# Mutational analysis of an antibody Fv designed against a Microbacterium tail assembly chaperone

The target was a tail assembly chaperone from Microbacterium, possibly a single domain of it: MIDIDAGIAKARARAEKRETVVQPVIFNDAQIGVKMTAMSDDDWRAYTLLHPPREAVRLDLNAATNLDSAVREYQGVVLVDGDESDDLLATNADGETVYRWPEVYDTLSRQDRENLAFALWMIHDSWYQEALKTAGKARTGSPQS

The starting antibody Fv was: VH: EVQLVQSGAEVKKPGASVKVSCKASGYTSTLYLIYWVRQAPGQGLEWIGEIWVSSGTKNFNEKFKSRATLTVDTSTSTAYLELSSLRSEDTAVYYCAREAQDIYWGQGTLVTVSS VL: DIQMTQSPSSLSASVGDRVTITCKASQNVGFMLAWFQQKPGKAPKGLIRSASFLQSGVPSRFSGSGSGTDFTLTISSLQPEDFATYYCQQLRSTPITFGQGTKVEIK

Modelled complex:
Amino acid sequence: MIDIDAGIAKARARAEKRETVVQPVIFNDAQIGVKMTAMSDDDWRAYTLLHPPREAVRLDLNAATNLDSAVREYQGVVLVDGDESDDLLATNADGETVYRWPEVYDTLSRQDRENLAFALWMIHDSWYQEALKTAGKARTGSPQS
Amino acid sequence: EVQLVQSGAEVKKPGASVKVSCKASGYTSTLYLIYWVRQAPGQGLEWIGEIWVSSGTKNFNEKFKSRATLTVDTSTSTAYLELSSLRSEDTAVYYCAREAQDIYWGQGTLVTVSS
Amino acid sequence: DIQMTQSPSSLSASVGDRVTITCKASQNVGFMLAWFQQKPGKAPKGLIRSASFLQSGVPSRFSGSGSGTDFTLTISSLQPEDFATYYCQQLRSTPITFGQGTKVEIK
């Protein structure tokens, strides 16, 4: 028996919790963490539409998204090093707030950029795959294709 | 659901060429990326090459690059592999695969090369 | 070229058993890893794409995990129709390369 009220409550609780990842990279000859926080499902879908896949790039075909520009322009990135963090926000000479993640991103190795792309994509898609596995385990009948 | 239907088995002599077709059908016939793989009897899988349908970009396994030709007819949603200068070692089942996010495979085409 | 190594090369199991097959890449392939099943005389059947995503029409007893260099295919409750050879393939860079295969036999 499907319990609609329990299902809605569970979905609302999940929507309020945001997955995070801290991906190690080499920056300024030291390993630091790049912390990224997942968007809501709706915001992520809208964001990926702003980053259409590049032609003839298999990574982008698999993700249906330009993962290079998606990572480079991702908002809310925080650098972490132990207990220290930097939200990459600075004030320029005109008093304007400048977000410096793209500047940091442009210094990273190709391998680190690709690892960030993998991490960003995974934090937005992993919950659904885990939910399908759990639901399949709980069923009493034949698996649904 | 994408279905890939390949042309029938071929028997060829050494030195000849073979052209295998791979037609997409079903709910969507969009090809995106078609790649070709072969499996000789008792052997592992070998990737031959790929063609990106919209750009025409091709990438080949160096082993086959001089003898393999990949084409697509978008009006019929059909991809083709042509392999020239056949040898007995080319005897294998040849598969096409269509990669978007999901990967679908054709049923295979047996190519037998014997004198 | 990226080498893909599967283990075990073969196994025997009973209906209902949990089966685990591993695949190791010689280089980081991120999530660019797929699993497929091949039965004798049949076309290959895609199971898992992007390391952990179940393809449409595939029974939920199949699951994939891992990223980078170490990957696992799991069959949670083996069925008689799961007798087959299973392959991983990396899709990160050309030439696309495949594991040697794992033959699963039902006791």
């Amino acid at each position: 028996m499907i319990d609609i009220d329990a299902g809605i409550a569970k979905a609302r609780a999940r929507a309020e919790k945001r997955e995070t990842v801290v991906q190690p990279v080499i920056f300024n000859d030291a390993q630091i963490g790049v912390k990224m926080t997942a968007m809501s499902d709706d915001d992520w879908r809208a964001y990926t539409l702003l980053h259409p896949p590049r032609e003839a790039v298999r990574l982008d075909l698999n993700a249906a998204t330009n993962l290079d520009s998606a990572v480079r322009e991702y908002q809310g990135v925080v650098l972490v090093d132990g207990d220290e963090s930097d939200d990459l926000l600075a004030t320029n000479a005109d008093g304007e707030t400048v977000y410096r993640w793209p500047e940091v991103y442009d210094t990273l190795s190709r391998q680190d950029r690709e690892n960030l792309a993998f991490a960003l994509w995974m934090i937005h898609d992993s919950w659904y795959q885990e939910a399908l596995k759990t639901a399949g385990k709980a069923r009493t009948g034949s698996p649904q294709s | 659901e994408v279905q890939l239907v390949q042309s029938g088995a071929e028997v060829k002599k050494p030195g000849a060429s073979v052209k295998v077709s791979c037609k997409a059908s079903g709910y969507t016939s969009t090809l995106y990326l078609i790649y070709w793989v072969r499996q000789a009897p008792g052997q592992g899988l070998e990737w031959i090459g790929e063609i990106w349908v919209s750009s025409g970009t091709k990438n080949f396994n160096e082993k086959f690059k001089s003898r393999a030709t990949l084409t697509v007819d978008t009006s019929t949603s059909t991809a083709y592999l042509e392999l020239s200068s056949l040898r007995s070692e080319d005897t294998a089942v040849y598969y096409c695969a269509r990669e978007a996010q999901d990967i679908y495979w054709g049923q295979g085409t047996l190519v037998t090369v014997s004198s | 070229d990226i080498q893909m190594t599967q283990s075990p090369s073969s196994l025997s199991a009973s209906v209902g058993d949990r089966v685990t097959i591993t695949c190791k890449a010689s280089q980081n392939v991120g999530f660019m890893l797929a699993w497929f099943q091949q039965k004798p005389g049949k076309a290959p059947k895609g199971l898992i794409r992007s390391a952990s995503f179940l393809q449409s029409g595939v029974p939920s007893r199949f699951s994939g995990s891992g990223s980078g260099t170490d990957f696992t295919l799991t069959i949670s409750s083996l069925q008689p129709e799961d007798f087959a050879t299973y392959y991983c393939q990396q899709l990160r860079s050309t030439p696309i390369t495949f594991g040697q295969g794992t033959k699963v036999e039902i006791k």

Numbering is sequential along each chain rather than by an antibody scheme. Antibody residues are labelled VH or VL, and unlabelled residues belong to the target.

The site had two parts. A loop and helix spanning Pro52 to Ala64 mainly faced VH, with Arg58 forming salt bridges to VH Glu50 and VH Glu99. A helical stretch from Gln111 to Lys133 faced VL and presented the aromatic rings of Phe118 and Trp121. All structures and outcomes were computed rather than measured, with each mutation's effect inferred from how a predicted interface was rated. Each mutant was built on the baseline, the best design at that point, and compared with it.

## 1. VH S55I + VL N28R + VL R92M + VL I96V

This mutant severely underperformed the starting design in silico. It could not be placed reliably on the target, so its new contacts were unknown. Previously, VL Arg92 had formed a salt bridge with Glu114, VL Asn28 had hydrogen-bonded to Asn115, VL Ile96 had rested against Arg58 and VH Ser55 against Glu55. Losing the polar pairings may have contributed, but no mutation could be blamed individually.

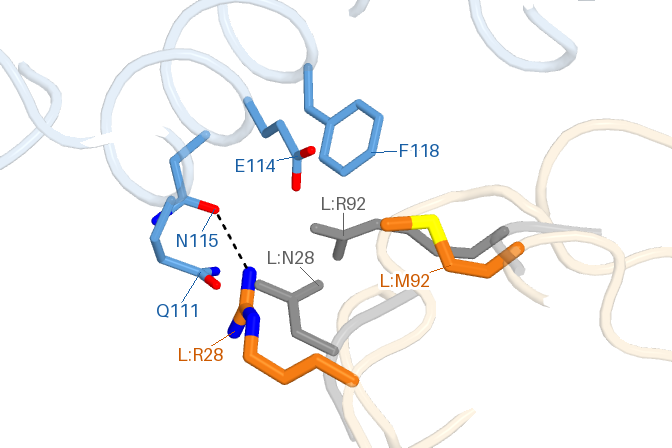
VL R92M and VL N28R beside Gln111, Glu114, Asn115 and Phe118, with old side chains gray, new ones orange and target residues blue. In every panel, a dashed line is a polar contact in that particular model; the text goes by what most predictions agree on, which may be fewer bonds.

## 2. VH Y35W + VH S54N + VL F53Y + VL L91P

These mutations were predicted to destabilize the complex. VH Asn54 lost the serine's hydrogen bond to Glu55, and VH Gln101 lost its bond to the Asn62 backbone. VL Pro91 packed against Arg58 while VL Ile96 ceased to. The aromatic exchanges altered little: VL Tyr53 still lay against Trp121, Asp125 and Gln129, and VH Trp35 only grazed Arg58, as before. The missing hydrogen bonds were a plausible cause.

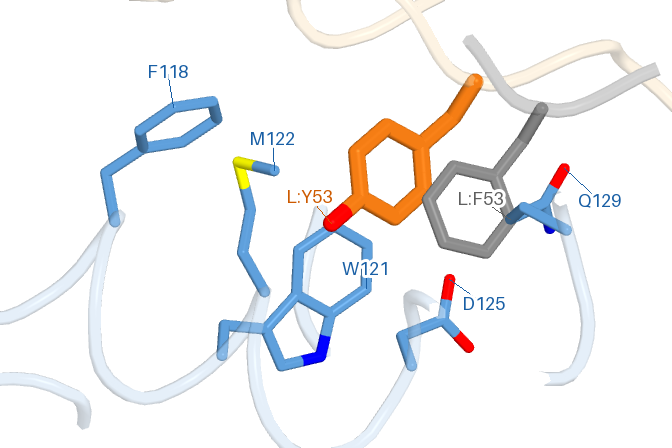
VL F53Y near Trp121, Asp125 and Gln129.

## 3. VH E50G

VH E50G alone was expected to give a far weaker binder. Glycine removed the CDR-H2 carboxylate that had paired with Arg58, and no dependable binding mode emerged. The salt bridge was probably an anchor of the interface, although glycine could also have left a cavity or loosened the backbone.

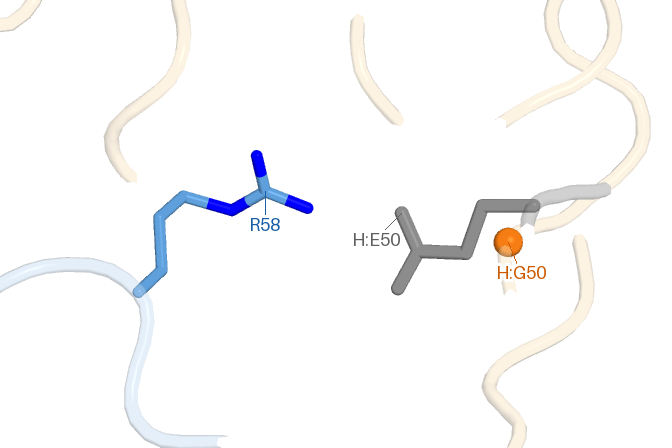
VH E50G opposite Arg58.

## 4. VH E99Y + VL F31I

A large destabilization was predicted for this pair, and the complex's geometry was uncertain. VH Glu99 had supplied a salt bridge to Arg58 and a hydrogen bond to Asn62, while VL Phe31 had nestled among Leu59, Phe118 and Trp121. Tyrosine lacks the charge and isoleucine the flat ring, so either could have been costly.

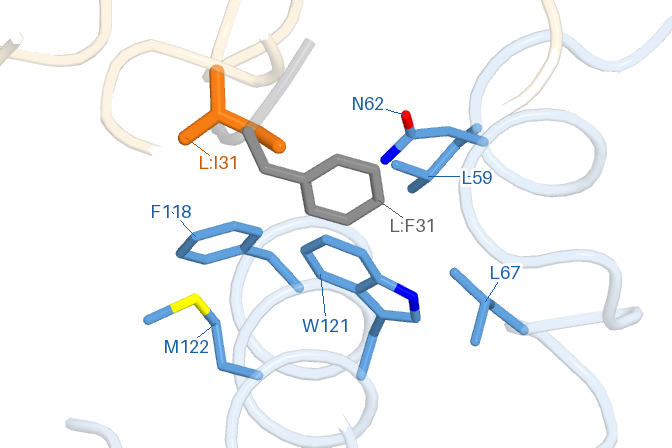
VL F31I among Leu59, Phe118, Trp121 and Met122.

## 5. VH S55M + VH E99Q + VL M32E + VL I96R

In silico, this combination underperformed by a wide margin. With no trustworthy orientation, only the old contacts offered clues. VH E99Q neutralized a partner of Arg58, and VL I96R put a positive charge where isoleucine had touched that arginine. VL M32E introduced a carboxylate where methionine had contacted the hydrophobic Leu59 and Phe118. The effect of VH Met55, at a position facing Glu55, could not be separated from these.

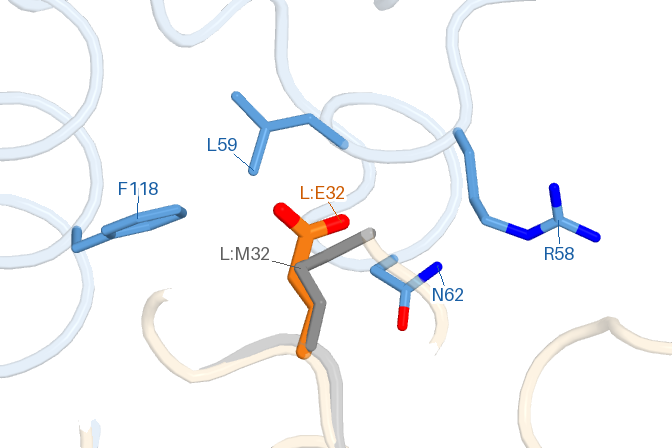
VL M32E, overlaid on the baseline's pose, with Arg58, Leu59, Asn62 and Phe118.

## 6. VH S55P

VH S55P performed on a par with the baseline in silico and was not retained. Serine had packed against Glu55, whereas proline only brushed Glu55 and Ala56, and VH Thr57 lost contact with Ala56. These peripheral contacts appeared to be dispensable in this design.

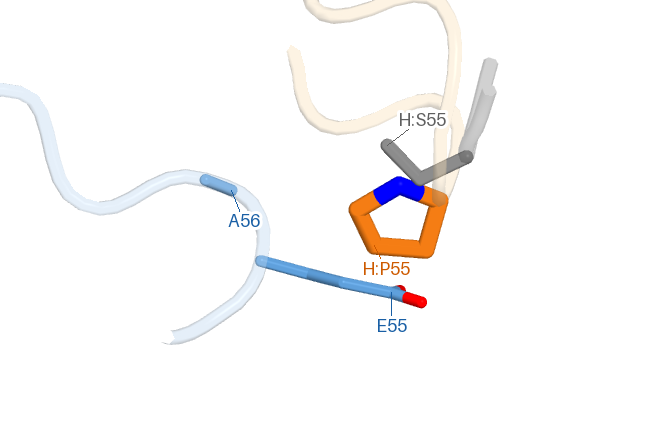
VH S55P next to Glu55 and Ala56.

## 7. VH L33M + VL N28Y + VL F31L + VL I96S

This mutant was expected to be a much weaker binder, and its position on the target was unresolved. The mutations changed residues that had packed against Leu61 (VH Leu33), Arg58 (VL Ile96) and the aromatic patch (VL Phe31), and replaced the VL Asn28 amide that had bonded to Asn115. Poorer hydrophobic packing was a possible explanation.

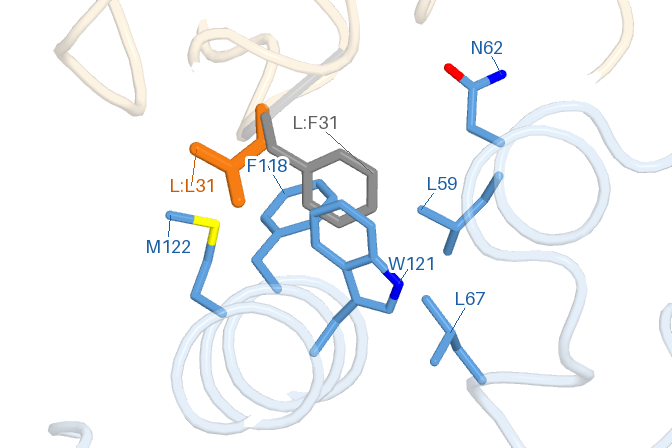
VL F31L, superposed on the baseline's pose, near Leu59, Phe118 and Trp121.

## 8. VH L31Y + VL G30N

The pair outperformed the starting design in silico and became the baseline. VH Leu31 had made no consistent contact, but tyrosine reached Pro53, Asp60, Leu61 and Ala64 and hydrogen-bonded to the backbone of Arg54 and Val57. A ring tipped with a hydroxyl suits a loop that offers both nonpolar surface and exposed peptide groups. VL Asn30 bonded to Glu114, where glycine had merely skimmed Phe118. Together these gains apparently outweighed the lost packing of VH Leu33 on Leu61 and VL Met32 on Leu59.

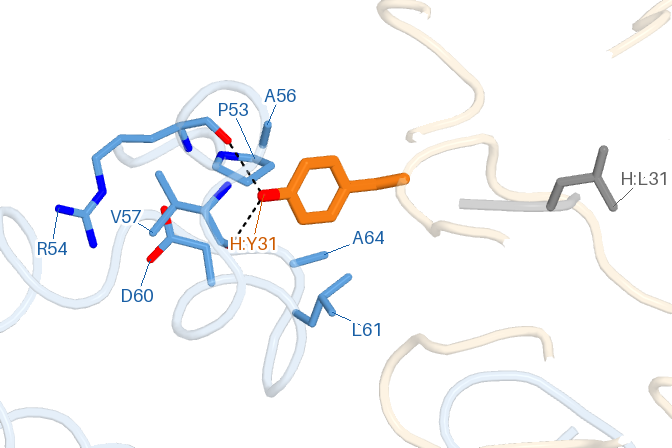
VH L31Y, with the old binder laid onto the new pose, beside Pro53, Arg54, Val57, Asp60, Leu61 and Ala64.

## 9. VH W52Y + VH A100G + VL S52I + VL R92Y

These mutations were predicted to stabilize the complex, and all were carried forward. VH Tyr52 kept the tryptophan's contacts with Ala56 and Leu61 but traded packing on Val57 and Arg58 for a hydrogen bond to the Arg58 backbone. VH Ala100 had scarcely reached Leu61, whereas glycine bonded to Asn62 through its backbone, perhaps because it allowed a closer approach.

VL Ile52 settled against Ser126, where serine had only grazed Lys133. VL Tyr92 replaced the salt bridge to Glu114 with a hydrogen bond and packing, and removed a positive charge from near Arg110. VH Tyr31 meanwhile lost its hydrogen bonds to the target backbone. The individual contributions could not be resolved from this mutant.

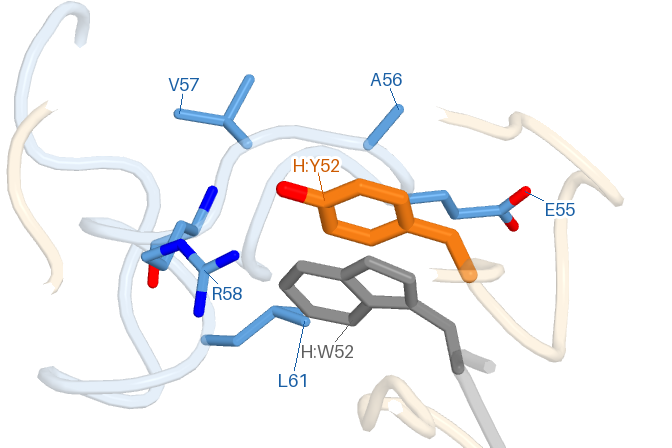
VH W52Y alongside Ala56, Val57, Arg58 and Leu61.

## 10. VH Y52H + VH S54H

A weaker binder was expected from the two histidines. VH His52 retained Ala56 and bonded to the Glu55 backbone, but gave up Leu61 and the bond to the Arg58 backbone. VH His54 added a hydrogen bond to the serine's packing on Glu55, while VH Gln101 lost its bond to Asn62. Extra bonding to Glu55 seemingly did not compensate for these losses.

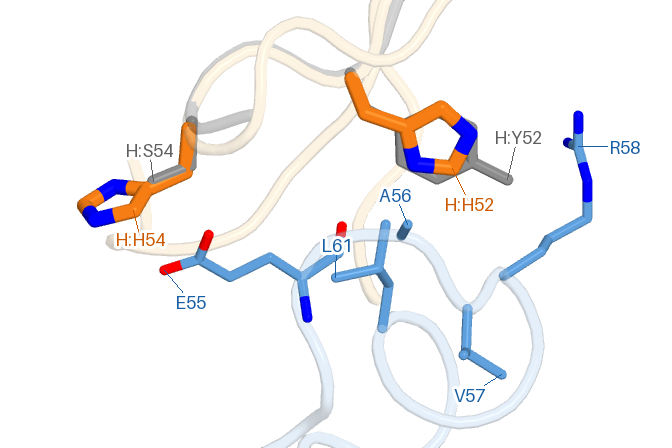
VH Y52H and VH S54H facing Glu55, Ala56, Arg58 and Leu61.

## 11. VH Y52N + VH S54R + VL S50M + VL F53W

This set was predicted to destabilize the complex greatly. VH Asn52 hardly reached the surface that tyrosine had covered, although VH Arg54 gained a salt bridge with Glu55. VL Met50 contacted Asn62 instead of Trp121, and VL Trp53 kept Trp121 and Asp125 but lost Met122 and Gln129. Reduced aromatic packing on both chains may have outweighed the new charge pair.

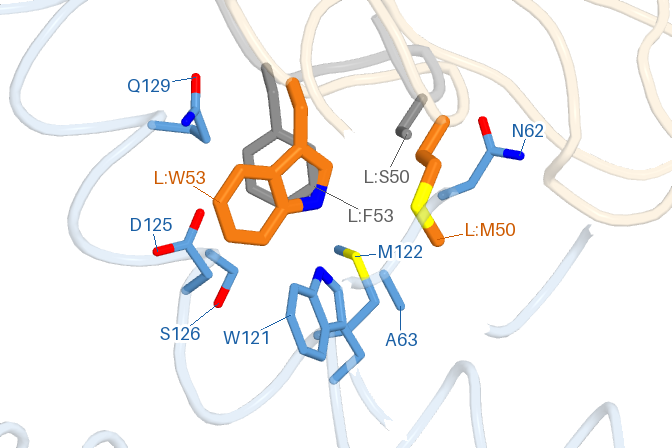
VL F53W and VL S50M near Asn62, Trp121, Met122, Asp125 and Gln129.

## 12. VL S50N

Predicted stability was essentially unchanged by VL S50N, so serine stayed. Asparagine preserved the contact with Trp121 and added a hydrogen bond to Asn62. However, VL Ile52 left Ser126 and the VL Gly64 backbone lost its bond to Lys133, which may have cancelled the gain.

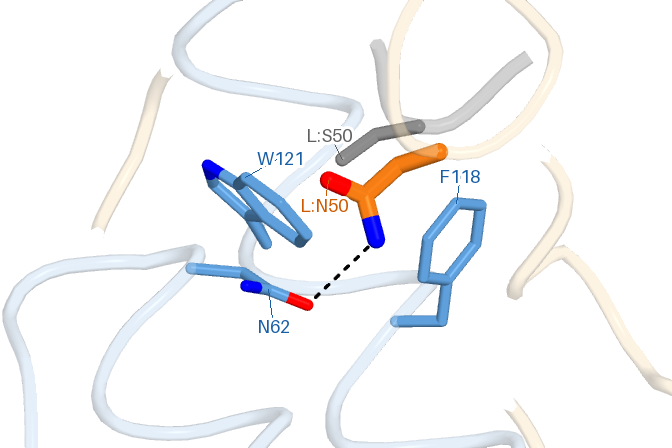
VL S50N with Asn62, Phe118 and Trp121.

## 13. VH S55A

VH S55A was expected to give a stronger binder and entered the baseline. In this background, serine made only glancing contact with Glu55 and Ala56, whereas alanine packed against Glu55. Elsewhere, VH Gln101 gained packing on Asn62 and VL Leu54 lost it on Leu132. A methyl group may have fitted better than a hydroxyl with no target partner, though such small contact changes explained the result only partly.

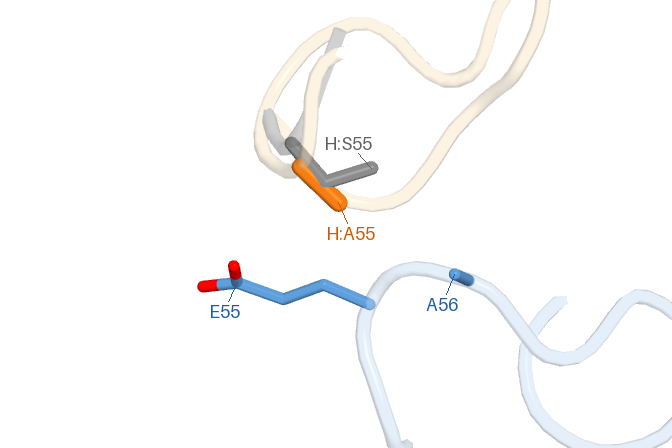
VH S55A beside Glu55 and Ala56.

## 14. VH S54H + VL I52N

This double mutant underperformed the new baseline in silico. VH His54 reproduced the serine's hydrogen bond and packing with Glu55. VL Asn52 contacted Gln129 rather than Ser126, VL Phe53 lost Met122, and VL Phe31 gained Trp121. The visible changes thus lay on VL, but VH S54H had also been present in mutant 10 and could not be cleared.

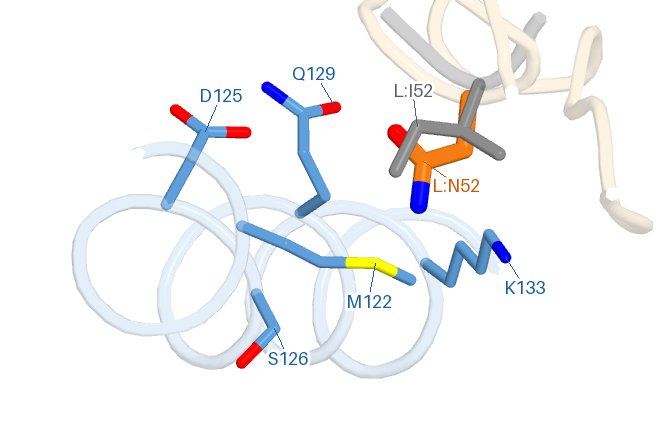
VL I52N near Met122, Ser126 and Gln129.

## 15. VH Y52W

Restoring tryptophan with VH Y52W was predicted to destabilize the complex. The larger ring regained Val57 and Arg58, and the Fv shifted on the target. VH Tyr31 recovered its bonds to the Arg54 and Val57 backbone, but it and VH Ser54 lost packing on Glu55, and VH Glu99 lost its bond to Asn62. This reversion isolated a preference for tyrosine, possibly because the smaller ring let the surrounding interface seat better.

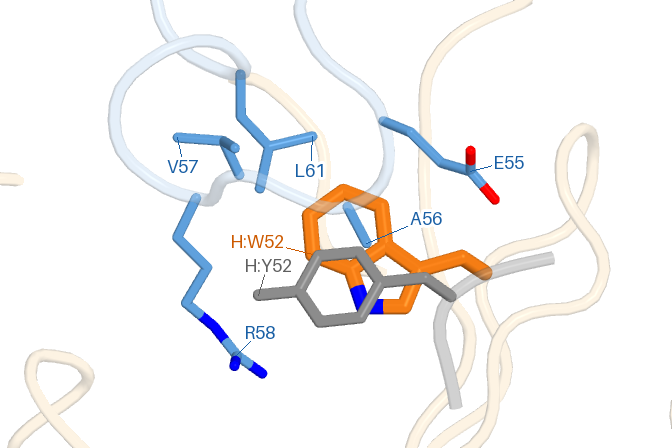
VH Y52W against Ala56, Val57, Arg58 and Leu61.

## 16. VH L33W + VH G100I + VL N30M + VL Y92K

A far weaker binder was expected from this combination. VH Ile100 lost the glycine's backbone bond to Asn62. VH Trp33 added Ala56 to its Arg58 contact, VL Met30 spread from Phe118 to Leu59, Glu114 and Ala117, and VL Lys92 formed a salt bridge with Glu114 in place of the tyrosine's hydrogen bond. The Fv moved, however, and VH Tyr31 came away from Pro53 and Leu61. The added bulk may have won local contacts at the expense of overall fit.

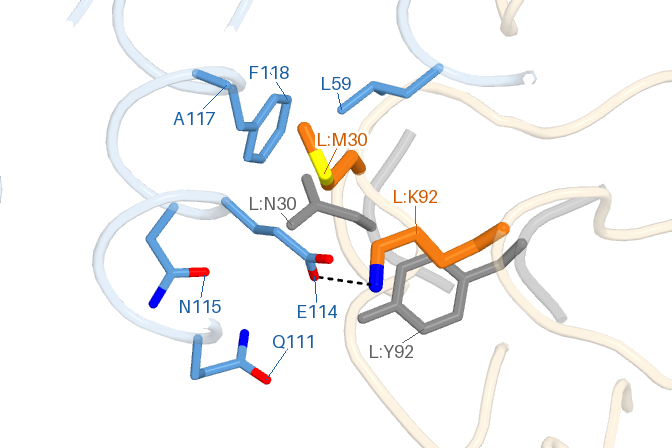
VL N30M and VL Y92K near Leu59, Glu114, Ala117 and Phe118.

## The resulting design and the target's preferences

The best design was mutant 13, which far outperformed the start in silico and had a confidently predicted interface. It carried VH L31Y + W52Y + S55A + A100G and VL G30N + S52I + R92Y.

Its sequence was: VH: EVQLVQSGAEVKKPGASVKVSCKASGYTSTYYLIYWVRQAPGQGLEWIGEIYVSAGTKNFNEKFKSRATLTVDTSTSTAYLELSSLRSEDTAVYYCAREGQDIYWGQGTLVTVSS VL: DIQMTQSPSSLSASVGDRVTITCKASQNVNFMLAWFQQKPGKAPKGLIRSAIFLQSGVPSRFSGSGSGTDFTLTISSLQPEDFATYYCQQLYSTPITFGQGTKVEIK

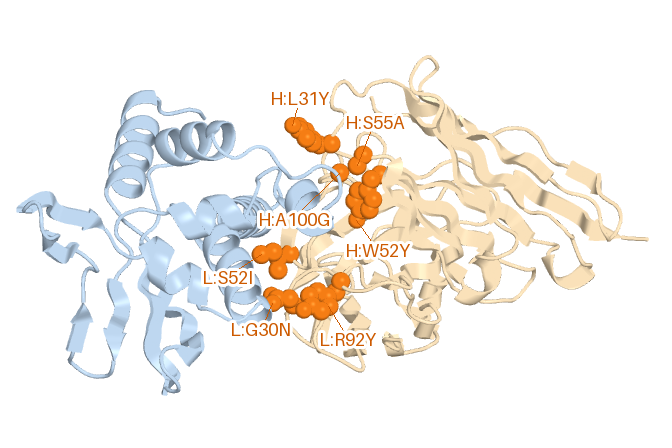
The whole final complex, with the target pale blue, the binder pale orange and side chains that differ from the start as orange spheres.

The predictions favored an interface organized around Arg58, with acidic side chains at VH 50 and VH 99, although only VH Glu50 was tested alone. Along the neighbouring loop, single mutations supported tyrosine over tryptophan at VH 52 and alanine over serine at VH 55. Combinations supported tyrosine at VH 31 against Pro53 and Leu61, and glycine at VH 100 beside Asn62.

On VL, the favored design kept hydrophobic Phe31, Met32 and Phe53 against the target surface around Phe118 and Met122. It also placed VL Asn30 by Phe118, VL Ile52 on Ser126 and a neutral hydrogen-bonding ring, VL Tyr92, on Glu114, all on evidence from grouped mutations.

The predictions argued against removing Arg58's acidic partners and, less conclusively, against replacing the ring of VL Phe31 or adding bulk at VH 33 and VH 100. They also gave no reason to pursue an extra salt bridge or hydrogen bond when it came at the cost of established packing.